# Side-chain replacements in a minibinder against an HPr domain

The binder covers a mostly helical surface of an HPr domain-containing protein from Paenibacillaceae. Leucine and methionine side chains make this patch largely hydrophobic, with arginine and asparagine alongside them. The binder is a three-helix miniprotein of 67 residues. All structures and binding outcomes here are computed predictions, and none is measured experimentally.

Target sequence: MRVHQFTVQSNLDRAHLLRIANEASRFASDIRVSFGPDTNRREVDVKSLLGMMLTIIPANTEICLTTRGKDELEALEYVQSLFEQIIIAPSM

Starting binder sequence: SNEAIREATRKAYLAMLEIVEKNEGPGVRAEFEREVKRVKREAKSAEEYAARFEALADQYLLRILAQ

Backbone model:
């Protein structure tokens, strides 16, 4: 299992989350993103198109990306890069 | 519970109608509505309806991403 924590600095829109879900489908690993307070923590399957389309992650939210499986390192690095592209792109 | 499953599915359905119409137009929205109606009629439980709804929704979301 691989784990990476990072903070979302801008609102992730539905189109970006949906694109991430589609790209994540290439990996065999289980890929999860979790966020929110310990008392009401949300967890979303990154490979679920509908699940990601329905997900709202506000700016300044700390998220935890977790991968588990035979390609877990490759999955973590690739999906992390997709989240980072969204964070960098919109306001510059 | 069956009530919670049906309510979650209804909320997802309303969100899908908005996304499909915005990205594909009213004709494709109507197509999606017909397909959901068929799935709802055929399903024998709230769990079966929710599962088949999710599979159908994923097909339309993939179609939107192919644009």
């Amino acid at each position: 299992m691989r784990v990476h924590q990072f903070t979302v600095q801008s609102n992730l829109d539905r189109a970006h989350l949906l694109r991430i879900a589609n790209e994540a489908s290439r990996f065999a690993s289980d890929i999860r993103v979790s966020f929110g307070p310990d008392t009401n923590r949300r967890e979303v399957d990154v490979k679920s198109l509908l699940g990601m389309m329905l997900t709202i992650i506000p700016a300044n939210t700390e998220i935890c990306l977790t991968t588990r499986g035979k390609d877990e390192l490759e999955a973590l690095e690739y999906v992390q890069s997709l989240f980072e592209q969204i964070i960098i792109a919109p306001s510059m | 519970s069956n009530e919670a499953i049906r309510e979650a599915t209804r909320k997802a359905y309303l969100a899908m109608l908005e996304i499909v119409e915005k990205n594909e137009g009213p004709g494709v929205r109507a197509e999606f509505e017909r397909e959901v109606k068929r799935v709802k009629r055929e399903a024998k439980s709230a769990e079966e309806y929710a599962a088949r709804f999710e599979a159908l929704a994923d097909q339309y979301l993939l179609r939107i991403l192919a644009q």

In the starting model, Ala15, Met16 and Ile19 of the binder's first helix lie against target Met53. The binder's third helix runs across target Leu50 and Leu49 to Leu18, Arg19 and Asn22. Each mutant is compared with the parent sequence, meaning the best design up to that point.

## 1. M16W+D58Y

The M16W+D58Y mutant is predicted to have impaired binding. In the parent, binder Met16 rests on target Leu50 and Met53, while binder Asp58 touches target Leu49 and hydrogen-bonds to the Leu50 backbone. The mutant has no reliable bound arrangement. The large rings may crowd the interface, and tyrosine probably cannot reproduce that hydrogen bond, but their effects are not separated.

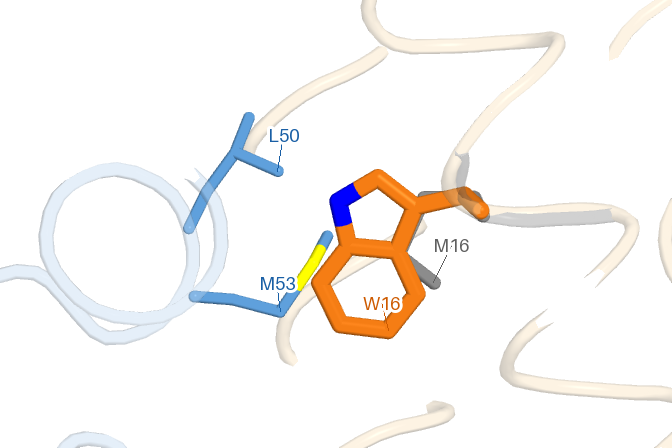
M16W is overlaid on the parent's pose, with the old side chain in gray, the new one in orange, and target Leu50 and Met53 in blue. Only one of the repeated predictions is pictured each time, with dashes for its possible hydrogen bonds; the description keeps to bonds found in a majority of the models.

## 2. D58L+L62V

On this prediction, D58L+L62V would make binding weaker. Both third-helix residues contact target Leu49 in the parent, and the mutant cannot be placed with confidence. Leucine resembles aspartate in shape, but its side chain cannot hydrogen-bond to the target backbone. Valine shortens the reach of binder position 62, so either replacement could be responsible.

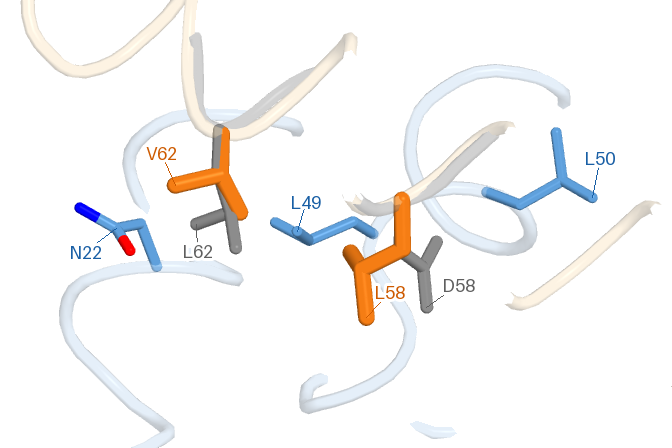
D58L and L62V are overlaid on the parent's pose beside target Asn22, Leu49 and Leu50.

## 3. A15S+L61N

Predicted binding drops with A15S+L61N. Binder Ala15 originally touches target Met53, and binder Leu61 sits among target Leu18, Leu49 and Met53. The mutant's contacts are uncertain. Burying a polar amide among these nonpolar side chains is a plausible cost, although the serine's share is unknown.

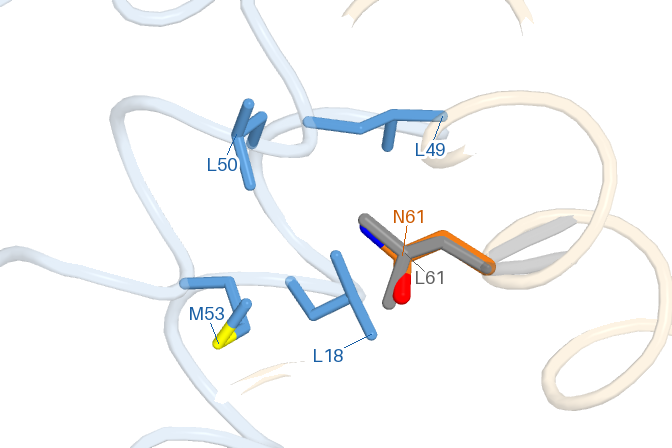
L61N is overlaid on the parent's pose among target Leu18, Leu49, Leu50 and Met53.

## 4. K22E+E54K

The computed outcome of K22E+E54K is a gain in binding. Binder position 22, in the first helix, has no persistent target contact before or after. In the third helix, Lys54 lies against target Leu50 just as the glutamate does. These contacts do not explain the gain, and neither charge reversal can be credited alone. This mutant becomes the parent sequence.

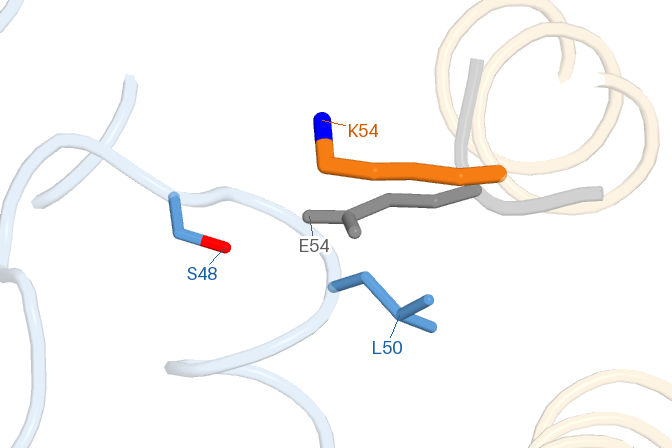
E54K is shown beside target Ser48 and Leu50.

## 5. A15E+L61M

In modelled binding, the A15E+L61M mutant is severely impaired. In the parent, binder Ala15 meets target Met53, and binder Leu61 now contacts target Leu50 as well as Leu18, Leu49 and Met53. No dependable pose emerges for the mutant. Glutamate would bring a charge to a hydrophobic surface, and flexible methionine may fit less snugly than branched leucine.

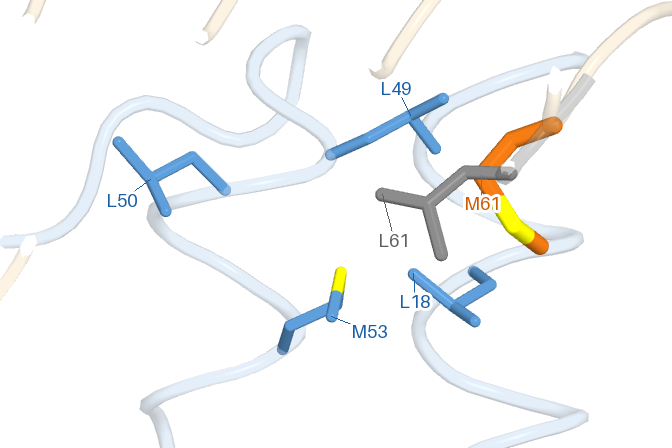
L61M is shown with target Leu18, Leu49, Leu50 and Met53.

## 6. E18D+L61F

By this prediction, E18D+L61F would make binding much weaker. Binder Glu18, in the first helix, makes no lasting target contact, whereas binder Leu61 occupies the middle of the hydrophobic patch. A poor fit of the rigid phenyl ring is therefore the likelier cause, although the mutant's placement is too uncertain to confirm it.

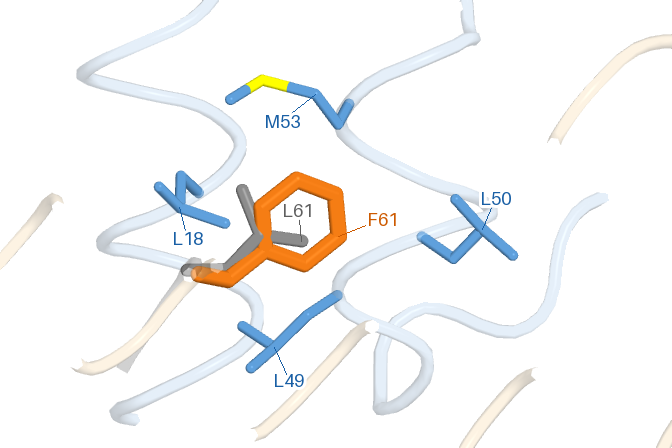
L61F is shown among target Leu18, Leu49, Leu50 and Met53.

## 7. E18Q+L65N

Given E18Q+L65N, predicted binding falls sharply, and the complex is poorly defined. Binder Glu18 has no stable contact to lose, but Leu65, near the end of the third helix, covers target Leu18 and Asn22. Asparagine offers less nonpolar surface and favors helices less, and either property could loosen this end of the interface.

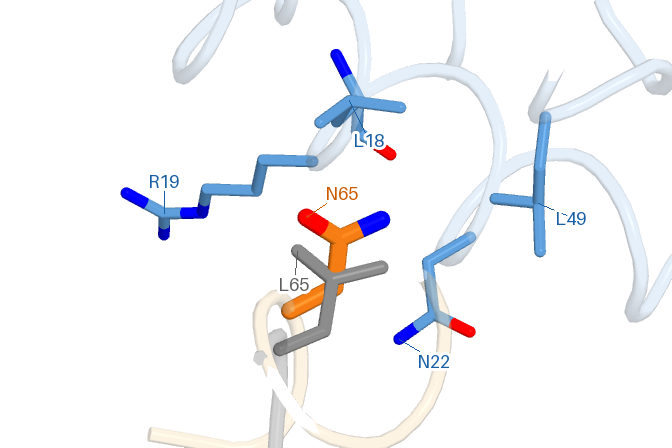
L65N is overlaid on the parent's pose near target Leu18, Arg19, Asn22 and Leu49.

## 8. M16W+L61W

The expected result of M16W+L61W is a large loss of binding. In the parent, binder Met16 and Leu61 converge from different helices on target Leu50 and Met53. The mutant has no trustworthy pose. Two indole rings may well exceed the space available around these target residues.

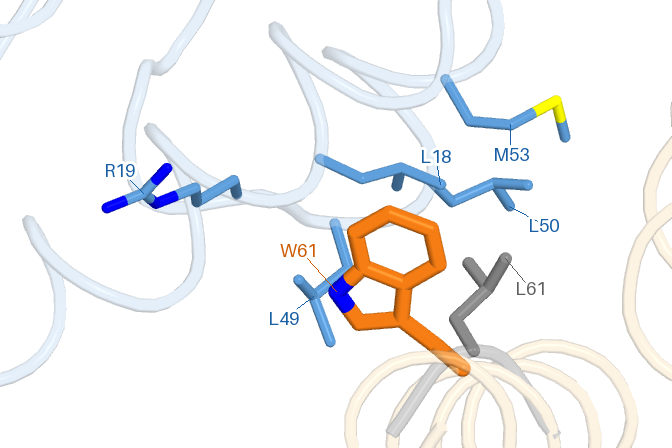
L61W is overlaid on the parent's pose with target Leu18, Arg19, Leu49, Leu50 and Met53.

## 9. L62N

Binding of the L62N mutant is predicted to be impaired. Binder Leu62 leans on target Leu49, and with asparagine there the binder's position becomes uncertain. This single replacement ties the loss to position 62. Because the two side chains are of broadly similar size, the result suggests that nonpolar character matters here.

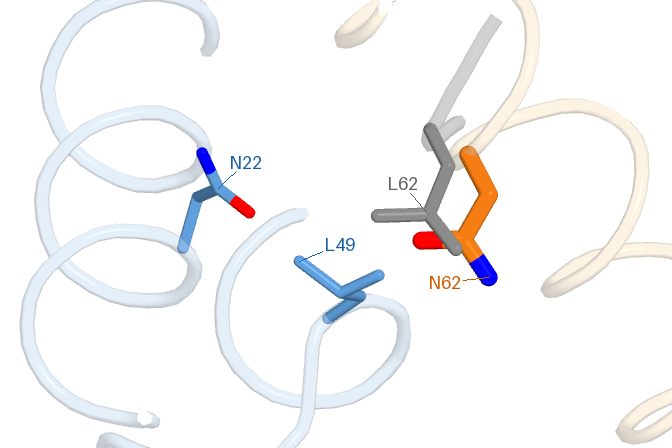
L62N is shown beside target Asn22 and Leu49.

## 10. A15T

As modelled, A15T would make binding essentially no different. Binder Thr15 keeps the alanine's contact with target Met53 and also reaches target Leu54. The site evidently accommodates a somewhat larger, hydroxyl-bearing side chain, but the added contact brings no clear benefit. The parent sequence keeps Ala15.

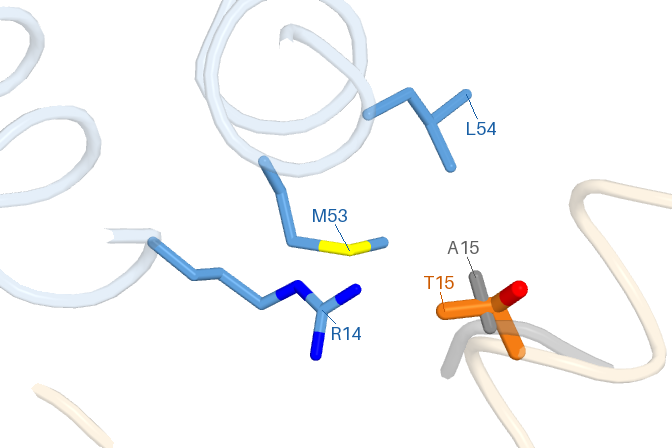
A15T is shown with target Arg14, Met53 and Leu54.

## 11. I19Y

Predicted binding rises greatly with I19Y. Binder Ile19, in the first helix, contacts target Arg14 and Met53, and tyrosine retains these while extending to target Leu18. The longer aromatic side chain probably covers more of the hydrophobic patch, and a ring with a polar tip is well suited to lie beside arginine. The gain belongs to this replacement alone, which joins the parent sequence.

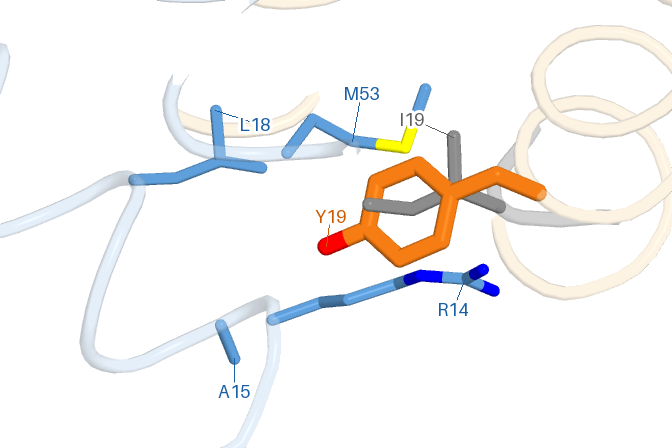
I19Y is shown against target Arg14, Ala15, Leu18 and Met53.

## 12. A57L+D58N

The computed outcome of A57L+D58N is a large loss of binding. In the parent's third helix, Ala57 sits against target Leu50, next to the hydrogen bond from binder Asp58 to that residue's backbone. The mutant's contacts cannot be assigned reliably. Leucine may push the helix away, and neutral asparagine may be a poorer partner for the backbone than a carboxylate.

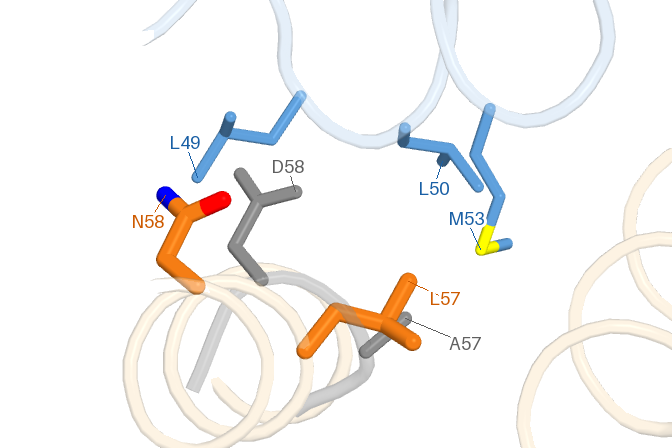
A57L and D58N are shown with target Leu49, Leu50 and Met53.

## 13. I5N+K54E

In predicted binding, the I5N+K54E mutant is about unchanged. Binder position 5, early in the first helix, has no sustained target contact in either form. The restored Glu54 still touches target Leu50 and adds a hydrogen bond to target Ser48, while binder Leu65 picks up target Arg19. These additions give no net advantage, but the result suggests that position 54 need not be positively charged. Neither replacement is kept.

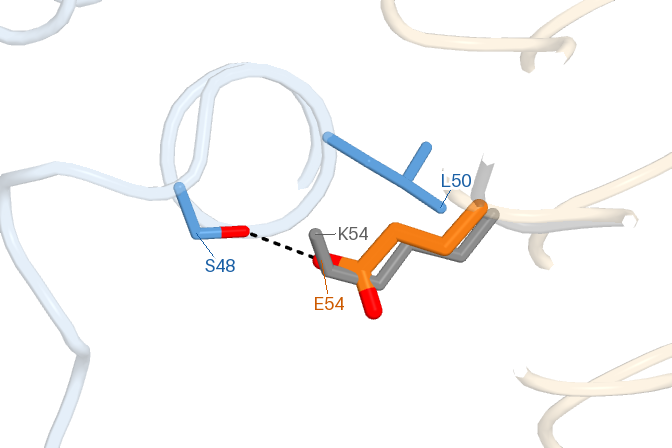
K54E is shown beside target Ser48 and Leu50.

## 14. A15V+K54L

On this prediction, A15V+K54L would make binding far weaker, leaving no well-defined pose. Binder Ala15 now only grazes target Met53 and Leu54, while binder Lys54 lies on target Leu50. The earlier tolerance of threonine, similar in shape to valine, points toward position 54. That result precedes Tyr19, however, so crowding at binder position 15 remains possible.

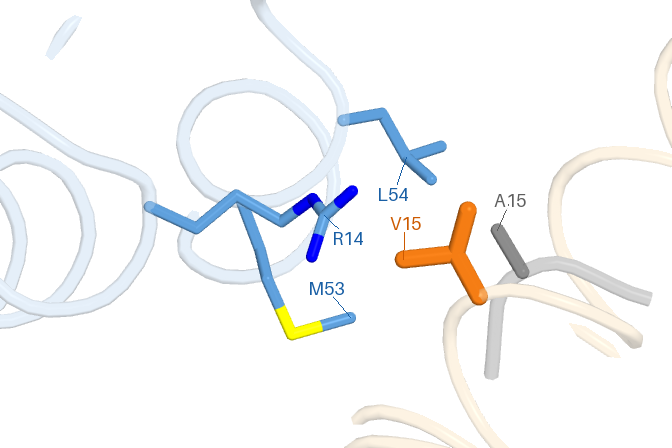
A15V is shown with target Arg14, Met53 and Leu54.

## 15. A15S+E24L

Given A15S+E24L, modelled binding rises. Binder position 15 goes from brushing target Met53 and Leu54 to brushing target Arg14 and Leu54. Position 24, also in the first helix, has no consistent target contact before or after. Such faint contacts do not account for the gain, though the result supports L61N as the main liability in mutant 3. Both replacements enter the parent sequence.

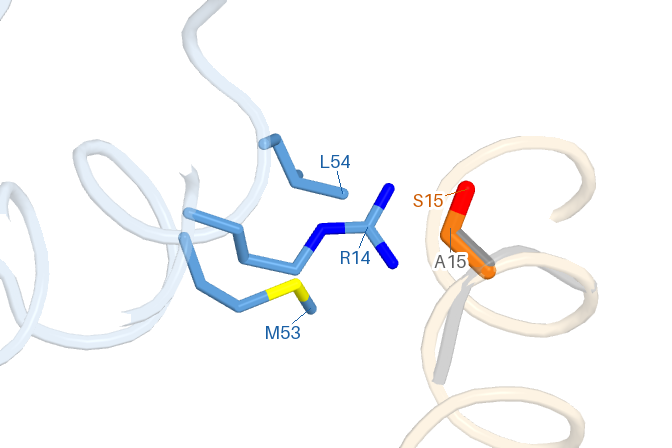
A15S is shown near target Arg14, Met53 and Leu54.

## 16. F53I+L61F

The predicted effect of F53I+L61F is a large loss of binding. In the parent, binder Phe53 contacts target Leu50, and binder Leu61 nestles among target Leu18, Leu49, Leu50 and Met53. The mutant's binding mode is unresolved. As in mutant 6, a ring at position 61 accompanies a steep decline, although removing the ring at position 53 may also contribute.

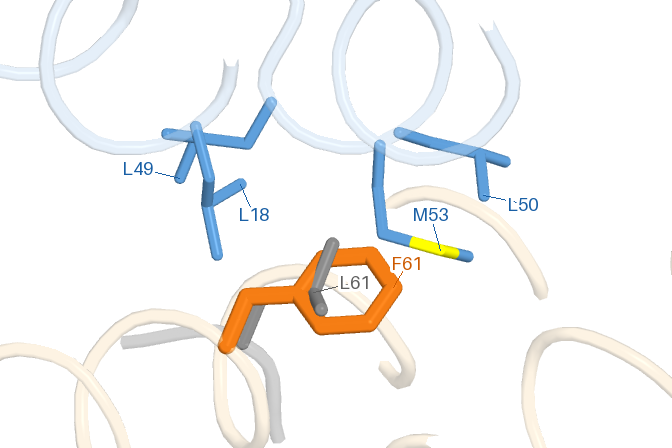
L61F is shown against target Leu18, Leu49, Leu50 and Met53.

## 17. A30E

Computed binding of the A30E mutant is essentially unchanged. Position 30 lies in the binder's second helix, and neither alanine nor glutamate engages the target steadily. The new charge is presumably too remote to matter, and the replacement is not carried forward.

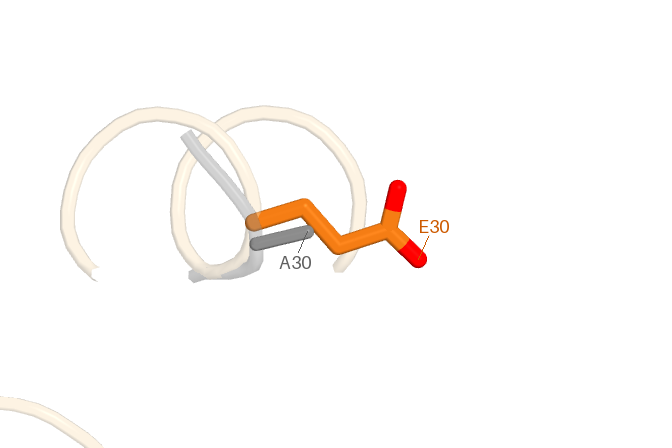
A30E is shown with no target residue close enough to be drawn.

## The best design and what the target favors

The best design of the series carries A15S+I19Y+K22E+E24L+E54K. It is predicted to bind far better than the starting sequence, and its interface is modelled with confidence.

Final binder sequence: SNEAIREATRKAYLSMLEYVEENLGPGVRAEFEREVKRVKREAKSAEEYAARFKALADQYLLRILAQ

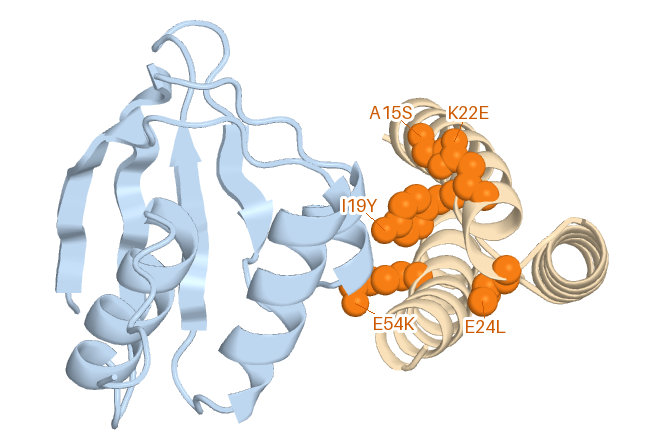
The final complex is shown with the target in pale blue, the binder in pale orange, and side chains that differ from the start as orange spheres.

The predictions favor closely fitted nonpolar coverage of target Leu18, Leu49, Leu50 and Met53. On the binder, Leu61 lies at the center, Leu62 and Leu65 continue the contact along the third helix, and Met16, Phe53 and Ala57 surround target Leu50. Binder Ala12 adds a contact with target Leu54. The clearest individual preference is for tyrosine over isoleucine at binder position 19, where it spans target Arg14, Leu18 and Met53.

Among the binder's polar positions, the predictions favor keeping Asp58 and its hydrogen bond to the backbone of target Leu50. Position 54 accepts lysine or glutamate, and position 15 accepts alanine, serine or, in the one background tested, threonine.

The predictions disfavor asparagine at binder position 62. Evidence from paired replacements, which is less certain, also argues against asparagine at 61 or 65, methionine or aromatic rings at 61, extra bulk at 16 or 57, glutamate at 15, and Val15 combined with Leu54. Overall, the modelled surface favors a binder that keeps its leucine center and backbone hydrogen bond intact and adds aromatic reach from the first helix.